# Shaping a minibinder against a Sphingomonas OmpA family protein

The target is an OmpA family protein from Sphingomonas, possibly a single domain of it.

Target sequence: MAADLATAQPPIDMLFFDWGRTELRPETLPLLDAVAARWTSEGGRLAIDGYSDRSGSAATNRRITVRRLSGITAALVARGVPRTSIIPRPHGEQDAPVPTEDGVREVQNRRVELRLTP

Starting minibinder, 94 residues: GKIKLTWNAKGNTLAFSSDDEDIDPDALLKEAKKEAKKLIKKFKKAGGKFKELRKAAKALLKAMEKGKKSKDTALHLFLKMKSMQSQFRIFLSR

Backbone model:
Amino acid sequence: MAADLATAQPPIDMLFFDWGRTELRPETLPLLDAVAARWTSEGGRLAIDGYSDRSGSAATNRRITVRRLSGITAALVARGVPRTSIIPRPHGEQDAPVPTEDGVREVQNRRVELRLTP
Amino acid sequence: GKIKLTWNAKGNTLAFSSDDEDIDPDALLKEAKKEAKKLIKKFKKAGGKFKELRKAAKALLKAMEKGKKSKDTALHLFLKMKSMQSQFRIFLSR
């Protein structure tokens, strides 16, 4: 039996986005270098969980989240992480890390959490 | 929308609620710069396996020091700094 049924581990990094944008700010790009270096050292699978705030429709928020994950995946592949090691999980506005009411802009929810599982 | 900063250490992850217009971006960045400098020193003492994280922390500090920041940008940079602190703590606890 796989005794470890725990689903969540602390993220090794969190990347945040401006409202309505799917690209990372330039100052966050060195953090992707650090994530890739850690994967190179430890191996394993890199889960990337994407979230949005609730300021748009659920369909729009999910689409934005998918685009954010695609960009991060491409950036990690460019840094040597195999695509097959990257597991994108788009949540849109669902299961947001910071609970808010509908329609609320929340910078903390406009994020991608990266987790490395050996 | 509203932005209110509430640190949540449960689960070793960063979570803040938002409360619009109450956050002073300059004060937030001042705290973030101070903590980033401490973090850079810790990465240096921890050795070469933290070389890339140290570079990232230096880049983040440099971004915090450039020009005036909007509230959204200041909060963004602060959250990245807190995320790096959390990652370092988690890494060391293994």

The site spans a target strand from Ile12 to Phe16, a helical face from Glu27 to Ala37, and a patch around Val107 and Gln108. Its nonpolar side chains lie among charged ones, including Asp13, Asp18, Arg25 and Arg110. The binder meets it mainly with its second strand and its second and third helices.

All structures and binding effects here are computed, not measured, and reflect how a structure prediction model judges the interface. Every replacement is made in the binder, and each variant is compared with the template, the best design so far.

## The rim and the second strand

F91V shortens a third-helix residue that has no steady contact with the target. The F91V form of the binder is predicted to grip the target about as tightly. The valine only grazes target Arg38, suggesting that little depends on this position, and the template stays.

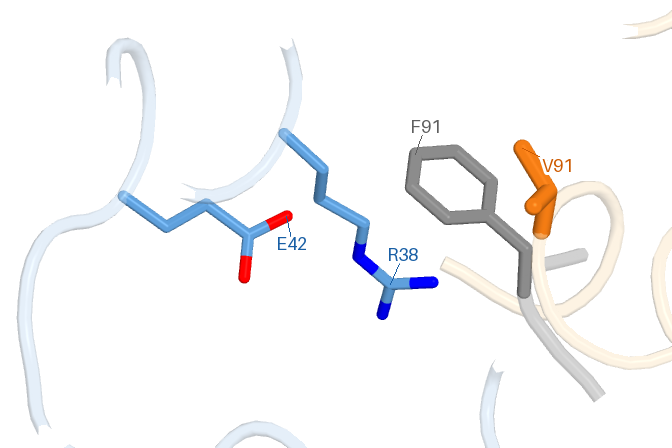
F91V near target Arg38 and Glu42, with the old side chain gray, the new one orange and target residues blue. Only one of the repeated predictions is pictured each time, with dashes for its possible hydrogen bonds; some don't hold up in repeat predictions, and the text doesn't count them.

N12S replaces a second-strand asparagine that brushes target Pro10 and Pro11. Against the target, N12S makes for a worse predicted binder and is dropped. The variant cannot be placed with confidence, a loss that the asparagine's faint contacts do not explain.

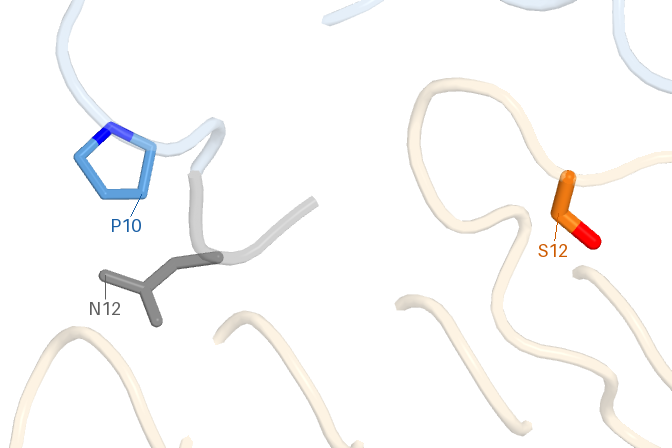
N12S laid onto the template's pose, beside target Pro10.

T13D+F16Y+T73E+S83R spans the second strand and third helix. Binder Thr13 rests on target Pro11, binder Phe16 packs and forms a backbone hydrogen bond with target Gln108, binder Thr73 hydrogen-bonds to target Arg25, and binder Ser83 skims target Asp13 and Met14. Under this variant, interaction is expected to be disfavoured, and the template stays. No reliable pose emerges. The added charges may be hard to accommodate, but none is tested alone.

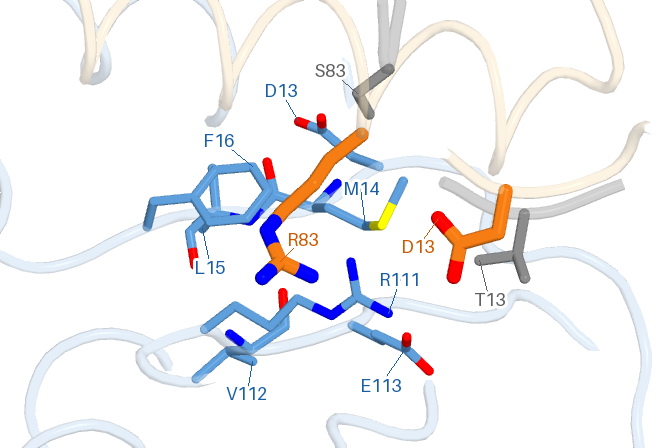
T13D and S83R laid onto the template's pose, with target Asp13, Met14 and Arg111.

## The middle of the third helix

H76I replaces a histidine that lies against target Phe16, Phe17 and Arg25, hydrogen-bonding to that arginine and to the backbone of target Phe16. The H76I form is predicted to grip the target far more tightly and becomes the template. Isoleucine packs against target Phe16, Arg25 and Val107, while binder Thr73 loses its hold on the arginine. Compact nonpolar packing seems to be worth more here than the lost hydrogen bonds.

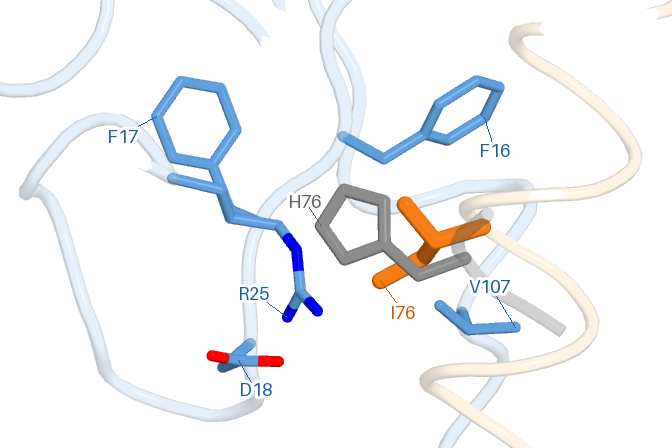
H76I among target Phe16, Phe17, Arg25 and Val107.

I76R puts a long, charged side chain where that isoleucine meets target Phe16, Arg25 and Val107. I76R makes for a far worse binder in the prediction, so isoleucine stays. There is no dependable pose, plausibly because a positive charge is costly to bury beside nonpolar groups and target Arg25.

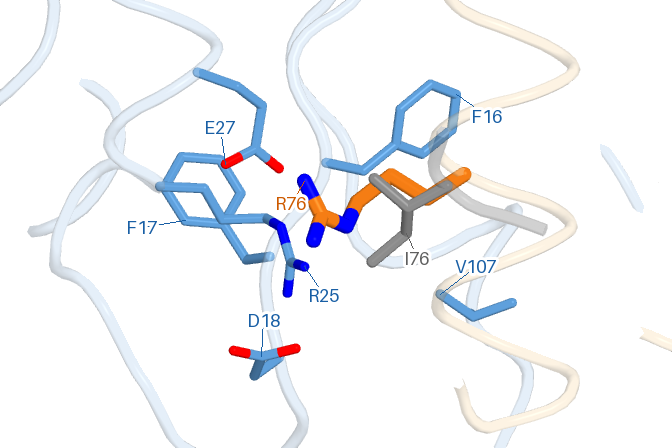
I76R laid onto the template's pose, near target Phe16, Arg25 and Val107.

K80Q, a helical turn along, replaces a lysine that forms a salt bridge with target Asp13, hydrogen-bonds to the target's Met14 backbone and touches its Phe16 and Leu31. Under K80Q, interaction is predicted to be favoured, and the variant becomes the template. Glutamine keeps the backbone bond and settles against target Leu15, Thr28 and Leu31. The pose shifts, and binder Asn12 trades a backbone bond with target Arg115 for one with target Arg111. A neutral amide may be easier to bury here, though the shift could also contribute.

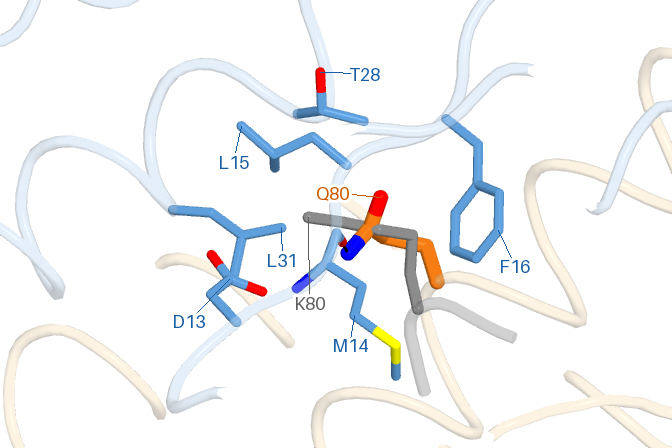
K80Q with target Asp13, Met14, Leu15, Thr28 and Leu31.

## Across the helical face

L14I+A56L+L79R+M84Y alters binder Leu14, backbone-bonded to target Gln108; binder Ala56, against target Pro30 and Leu31; binder Leu79, against target Phe16, Val107 and Gln108; and binder Met84, against target Leu31. This form is predicted to grip far less tightly and is set aside. Its placement is uncertain. Arginine in a nonpolar patch and crowding around target Leu31 are both possible causes.

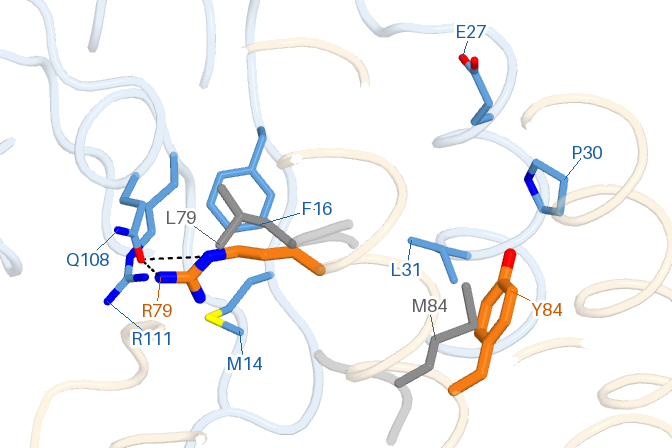
L79R and M84Y with target Phe16, Leu31 and Gln108.

A59I enlarges a second-helix alanine that just reaches target Glu27 and Pro30. Against the target, A59I makes for an essentially unchanged binder in the model and is not kept. Isoleucine packs more fully against both residues, so extra contact here apparently adds little.

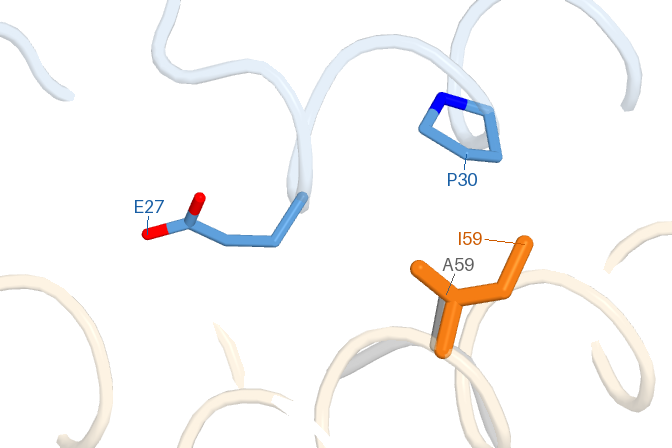
A59I beside target Glu27 and Pro30.

L60R+D72M+L75P+R94Q changes binder Leu60, which brushes target Glu27; binder Asp72, salt-bridged to target Arg110 but near target Asp18; binder Leu75, against target Val107; and binder Arg94, near the like charge of target Arg38. Under this variant, interaction is expected to be strongly disfavoured, and the template stays. No trustworthy pose results. Proline may disrupt the third helix and methionine cannot form the salt bridge, but their effects are not separated.

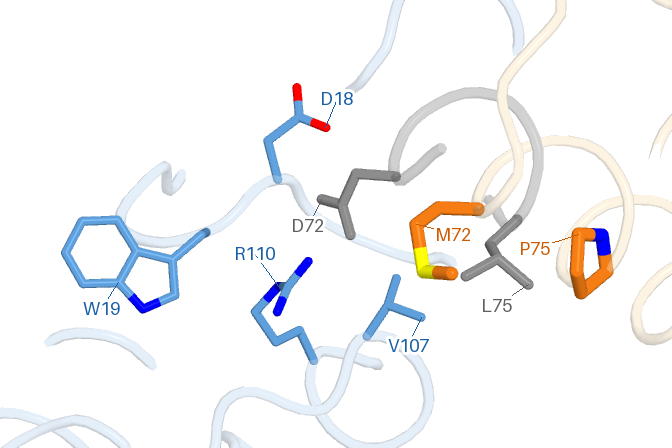
D72M and L75P with target Asp18, Trp19, Val107 and Arg110.

N12Q+D72I+Q80E+F91L replaces binder Asn12, which meets target Met14 and Arg111; binder Asp72, paired with target Arg110; binder Gln80, bonded to the target's Met14 backbone; and binder Phe91, now resting on target Arg38. This form is computed to grip far less tightly and is discarded. Binder Glu80 turns to target Arg25 and the target's Phe16 backbone, binder Gln12 loses the backbone bond to target Arg111, and binder Ile72 touches target Asp18. The new contacts apparently fail to repay the lost ones, though no single replacement can be blamed.

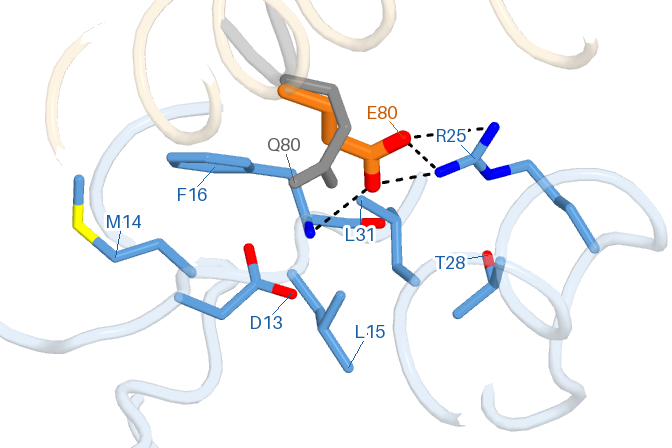
Q80E with target Met14, Phe16 and Arg25.

## Around target Arg111 and Arg25

N12G removes the side chain from a residue that packs against target Met14 and makes a backbone hydrogen bond to target Arg111. N12G makes for a predicted binder of about equal strength, and the template stays. Glycine keeps the bond, and binder Trp7 gains contact with target Pro10 and Pro11. In this pose, the asparagine side chain seems dispensable.

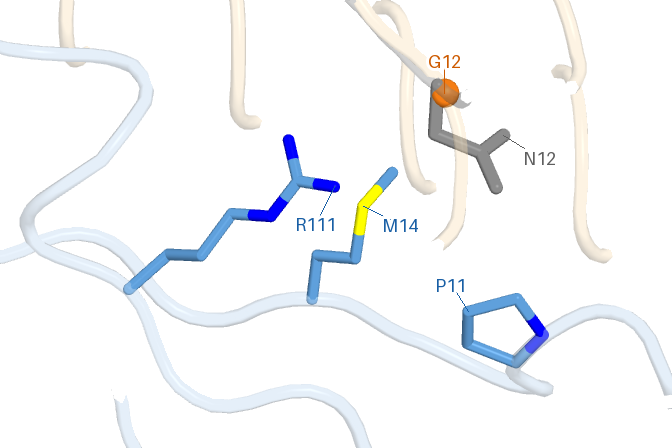
N12G with target Pro11, Met14 and Arg111.

T73S takes a methyl group from a third-helix threonine that, in the current template, again hydrogen-bonds to target Arg25. Under T73S, predicted interaction is largely unaffected, and threonine stays. Serine only skims target Asp18 and Arg25, implying that the hydrogen bond contributes little.

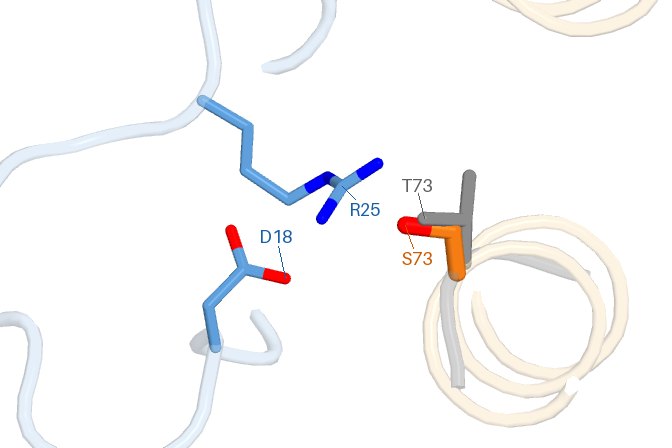
T73S beside target Asp18 and Arg25.

I76W introduces a large ring where isoleucine now contacts target Phe16, Asp18, Arg25 and Val107. The I76W form is predicted to grip less tightly and is dropped. Tryptophan hydrogen-bonds to the target's Phe16 backbone and reaches its Thr28, but binder Leu77 and Gln80 lose contact with target Glu27 and Leu31, respectively. Its bulk probably disturbs neighbouring packing, and as with histidine, the backbone bond does not appear to compensate for a poorer fit.

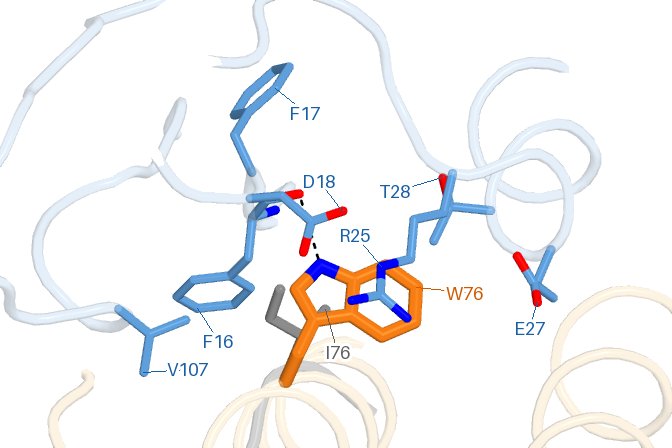
I76W among target Phe16, Arg25, Thr28 and Val107.

## The flanks and the Gln108 patch

E52D shortens a second-helix glutamate lying against target Ala34 and the like-charged target Asp33. Against the target, E52D makes for much the same binder in the prediction and is not adopted. Aspartate keeps both contacts and the negative charge, so any repulsion presumably persists.

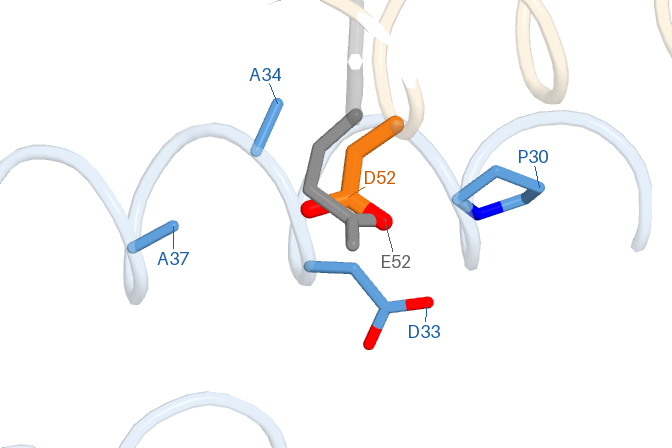
E52D near target Asp33 and Ala34.

G11E adds an acidic side chain to a loop glycine in glancing contact with target Pro97 and Arg111. Under G11E, interaction is expected to be about the same, and the template stays. Glutamate touches those residues just as lightly and forms no salt bridge, which may be why its charge brings no gain.

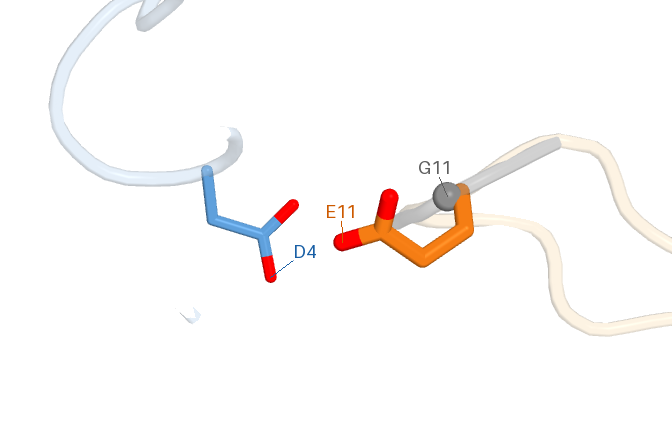
G11E with target Asp4.

F91S swaps the ring resting on target Arg38 for a small polar group. The F91S form is predicted to grip about as tightly and is not kept. Serine scarcely reaches the arginine, suggesting, as valine does, that the ring is unnecessary.

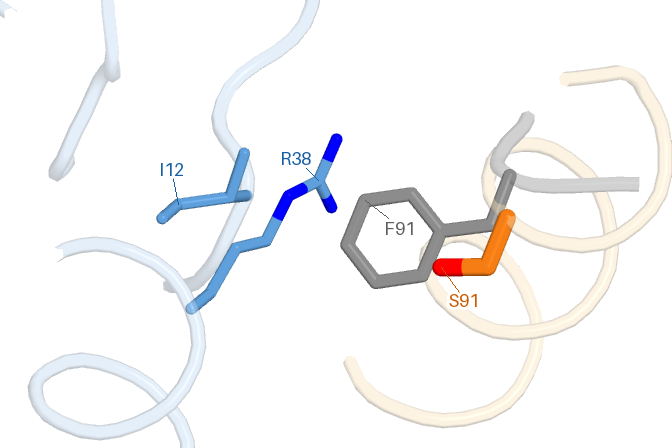
F91S with target Ile12 and Arg38.

G11T+E52N+L53S+Q87K changes binder Gly11, near target Pro97 and Arg111; binder Glu52, beside target Asp33; binder Leu53, against target Ala34; and binder Gln87, which hydrogen-bonds to the target's Ile12 backbone and touches its Asp13. The combination makes for a better predicted binder and becomes the template. Binder Lys87 forms a salt bridge with target Asp13, and binder Asn52 keeps its packing without the like charge, while the new threonine and serine make only light contact. Better charge matching is a plausible reason, though no replacement is isolated.

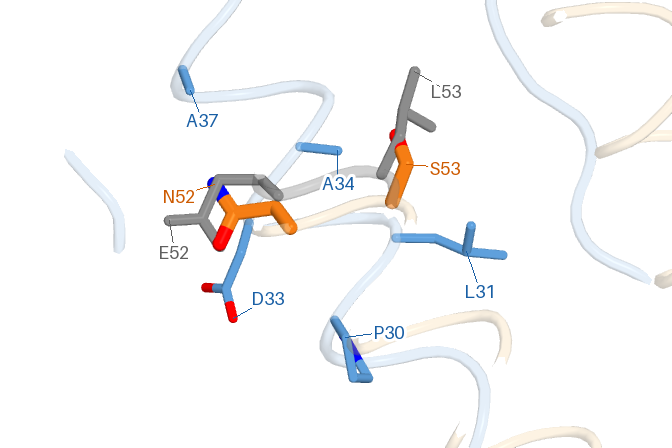
E52N and L53S with target Asp33, Ala34 and Ala37.

L14F+T73S+L79M+I90M alters binder Leu14, backbone-bonded to target Gln108; binder Thr73, now just grazing target Asp18 and Arg25; binder Leu79, against target Phe16, Val107 and Gln108; and binder Ile90, brushing target Pro10. Under this variant, modelled interaction is essentially unaffected, and the template stays. Binder Phe14 keeps the backbone bond, binder Met79 keeps the leucine's partners, and packing grows at target Gln108 and Pro10. Together, these conservative changes seem to preserve the fit.

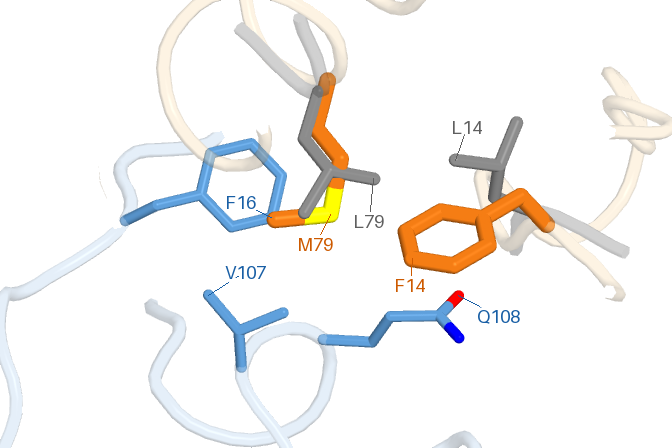
L79M and L14F with target Phe16, Val107 and Gln108.

## The whole interface

The best design carries G11T+E52N+L53S+H76I+K80Q+Q87K. It is predicted to bind far better than the starting design, and its interface is modelled with confidence.

Final sequence: GKIKLTWNAKTNTLAFSSDDEDIDPDALLKEAKKEAKKLIKKFKKAGGKFKNSRKAAKALLKAMEKGKKSKDTALILFLQMKSMQSKFRIFLSR

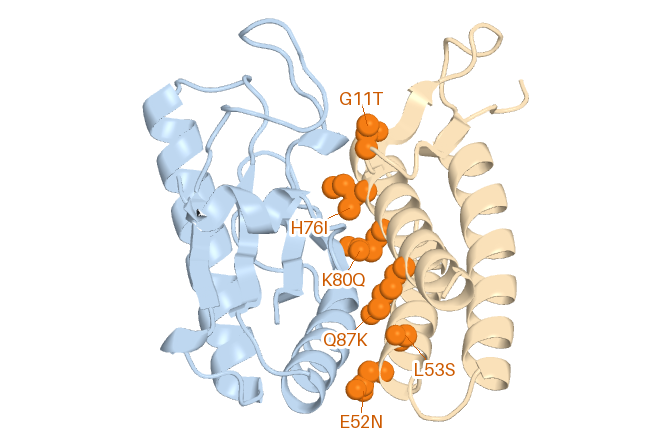
The final complex, with the target pale blue, the binder pale orange and side chains that differ from the start as orange spheres.

The predictions favour an interface carried by the binder's third helix. The clearest preferences are a compact nonpolar side chain at position 76, where isoleucine lies between target Arg25 and Val107, and a neutral hydrogen-bond donor at 80, where glutamine reaches the target's Met14 backbone. Around them, binder Leu75 and Leu79 cover target Val107, and binder Ala56 and Met84 cover target Leu31. The second strand adds backbone hydrogen bonds at binder positions 12 and 14.

At the edges, the predictions favour matched charges, although this evidence comes from combined replacements: lysine at binder 87 facing target Asp13, a neutral residue at binder 52 beside target Asp33, and aspartate retained at binder 72 opposite target Arg110. The single replacements tried at binder 11, 59, 73 and 91 make little predicted difference.

The models argue against arginine or a ring at binder 76. Less directly, they caution against charge at binder 79, an acid at 80, proline within the third helix and added bulk around target Leu31. A new hydrogen bond or salt bridge does not by itself improve predicted binding, and at the centre of this site, fit appears to matter more.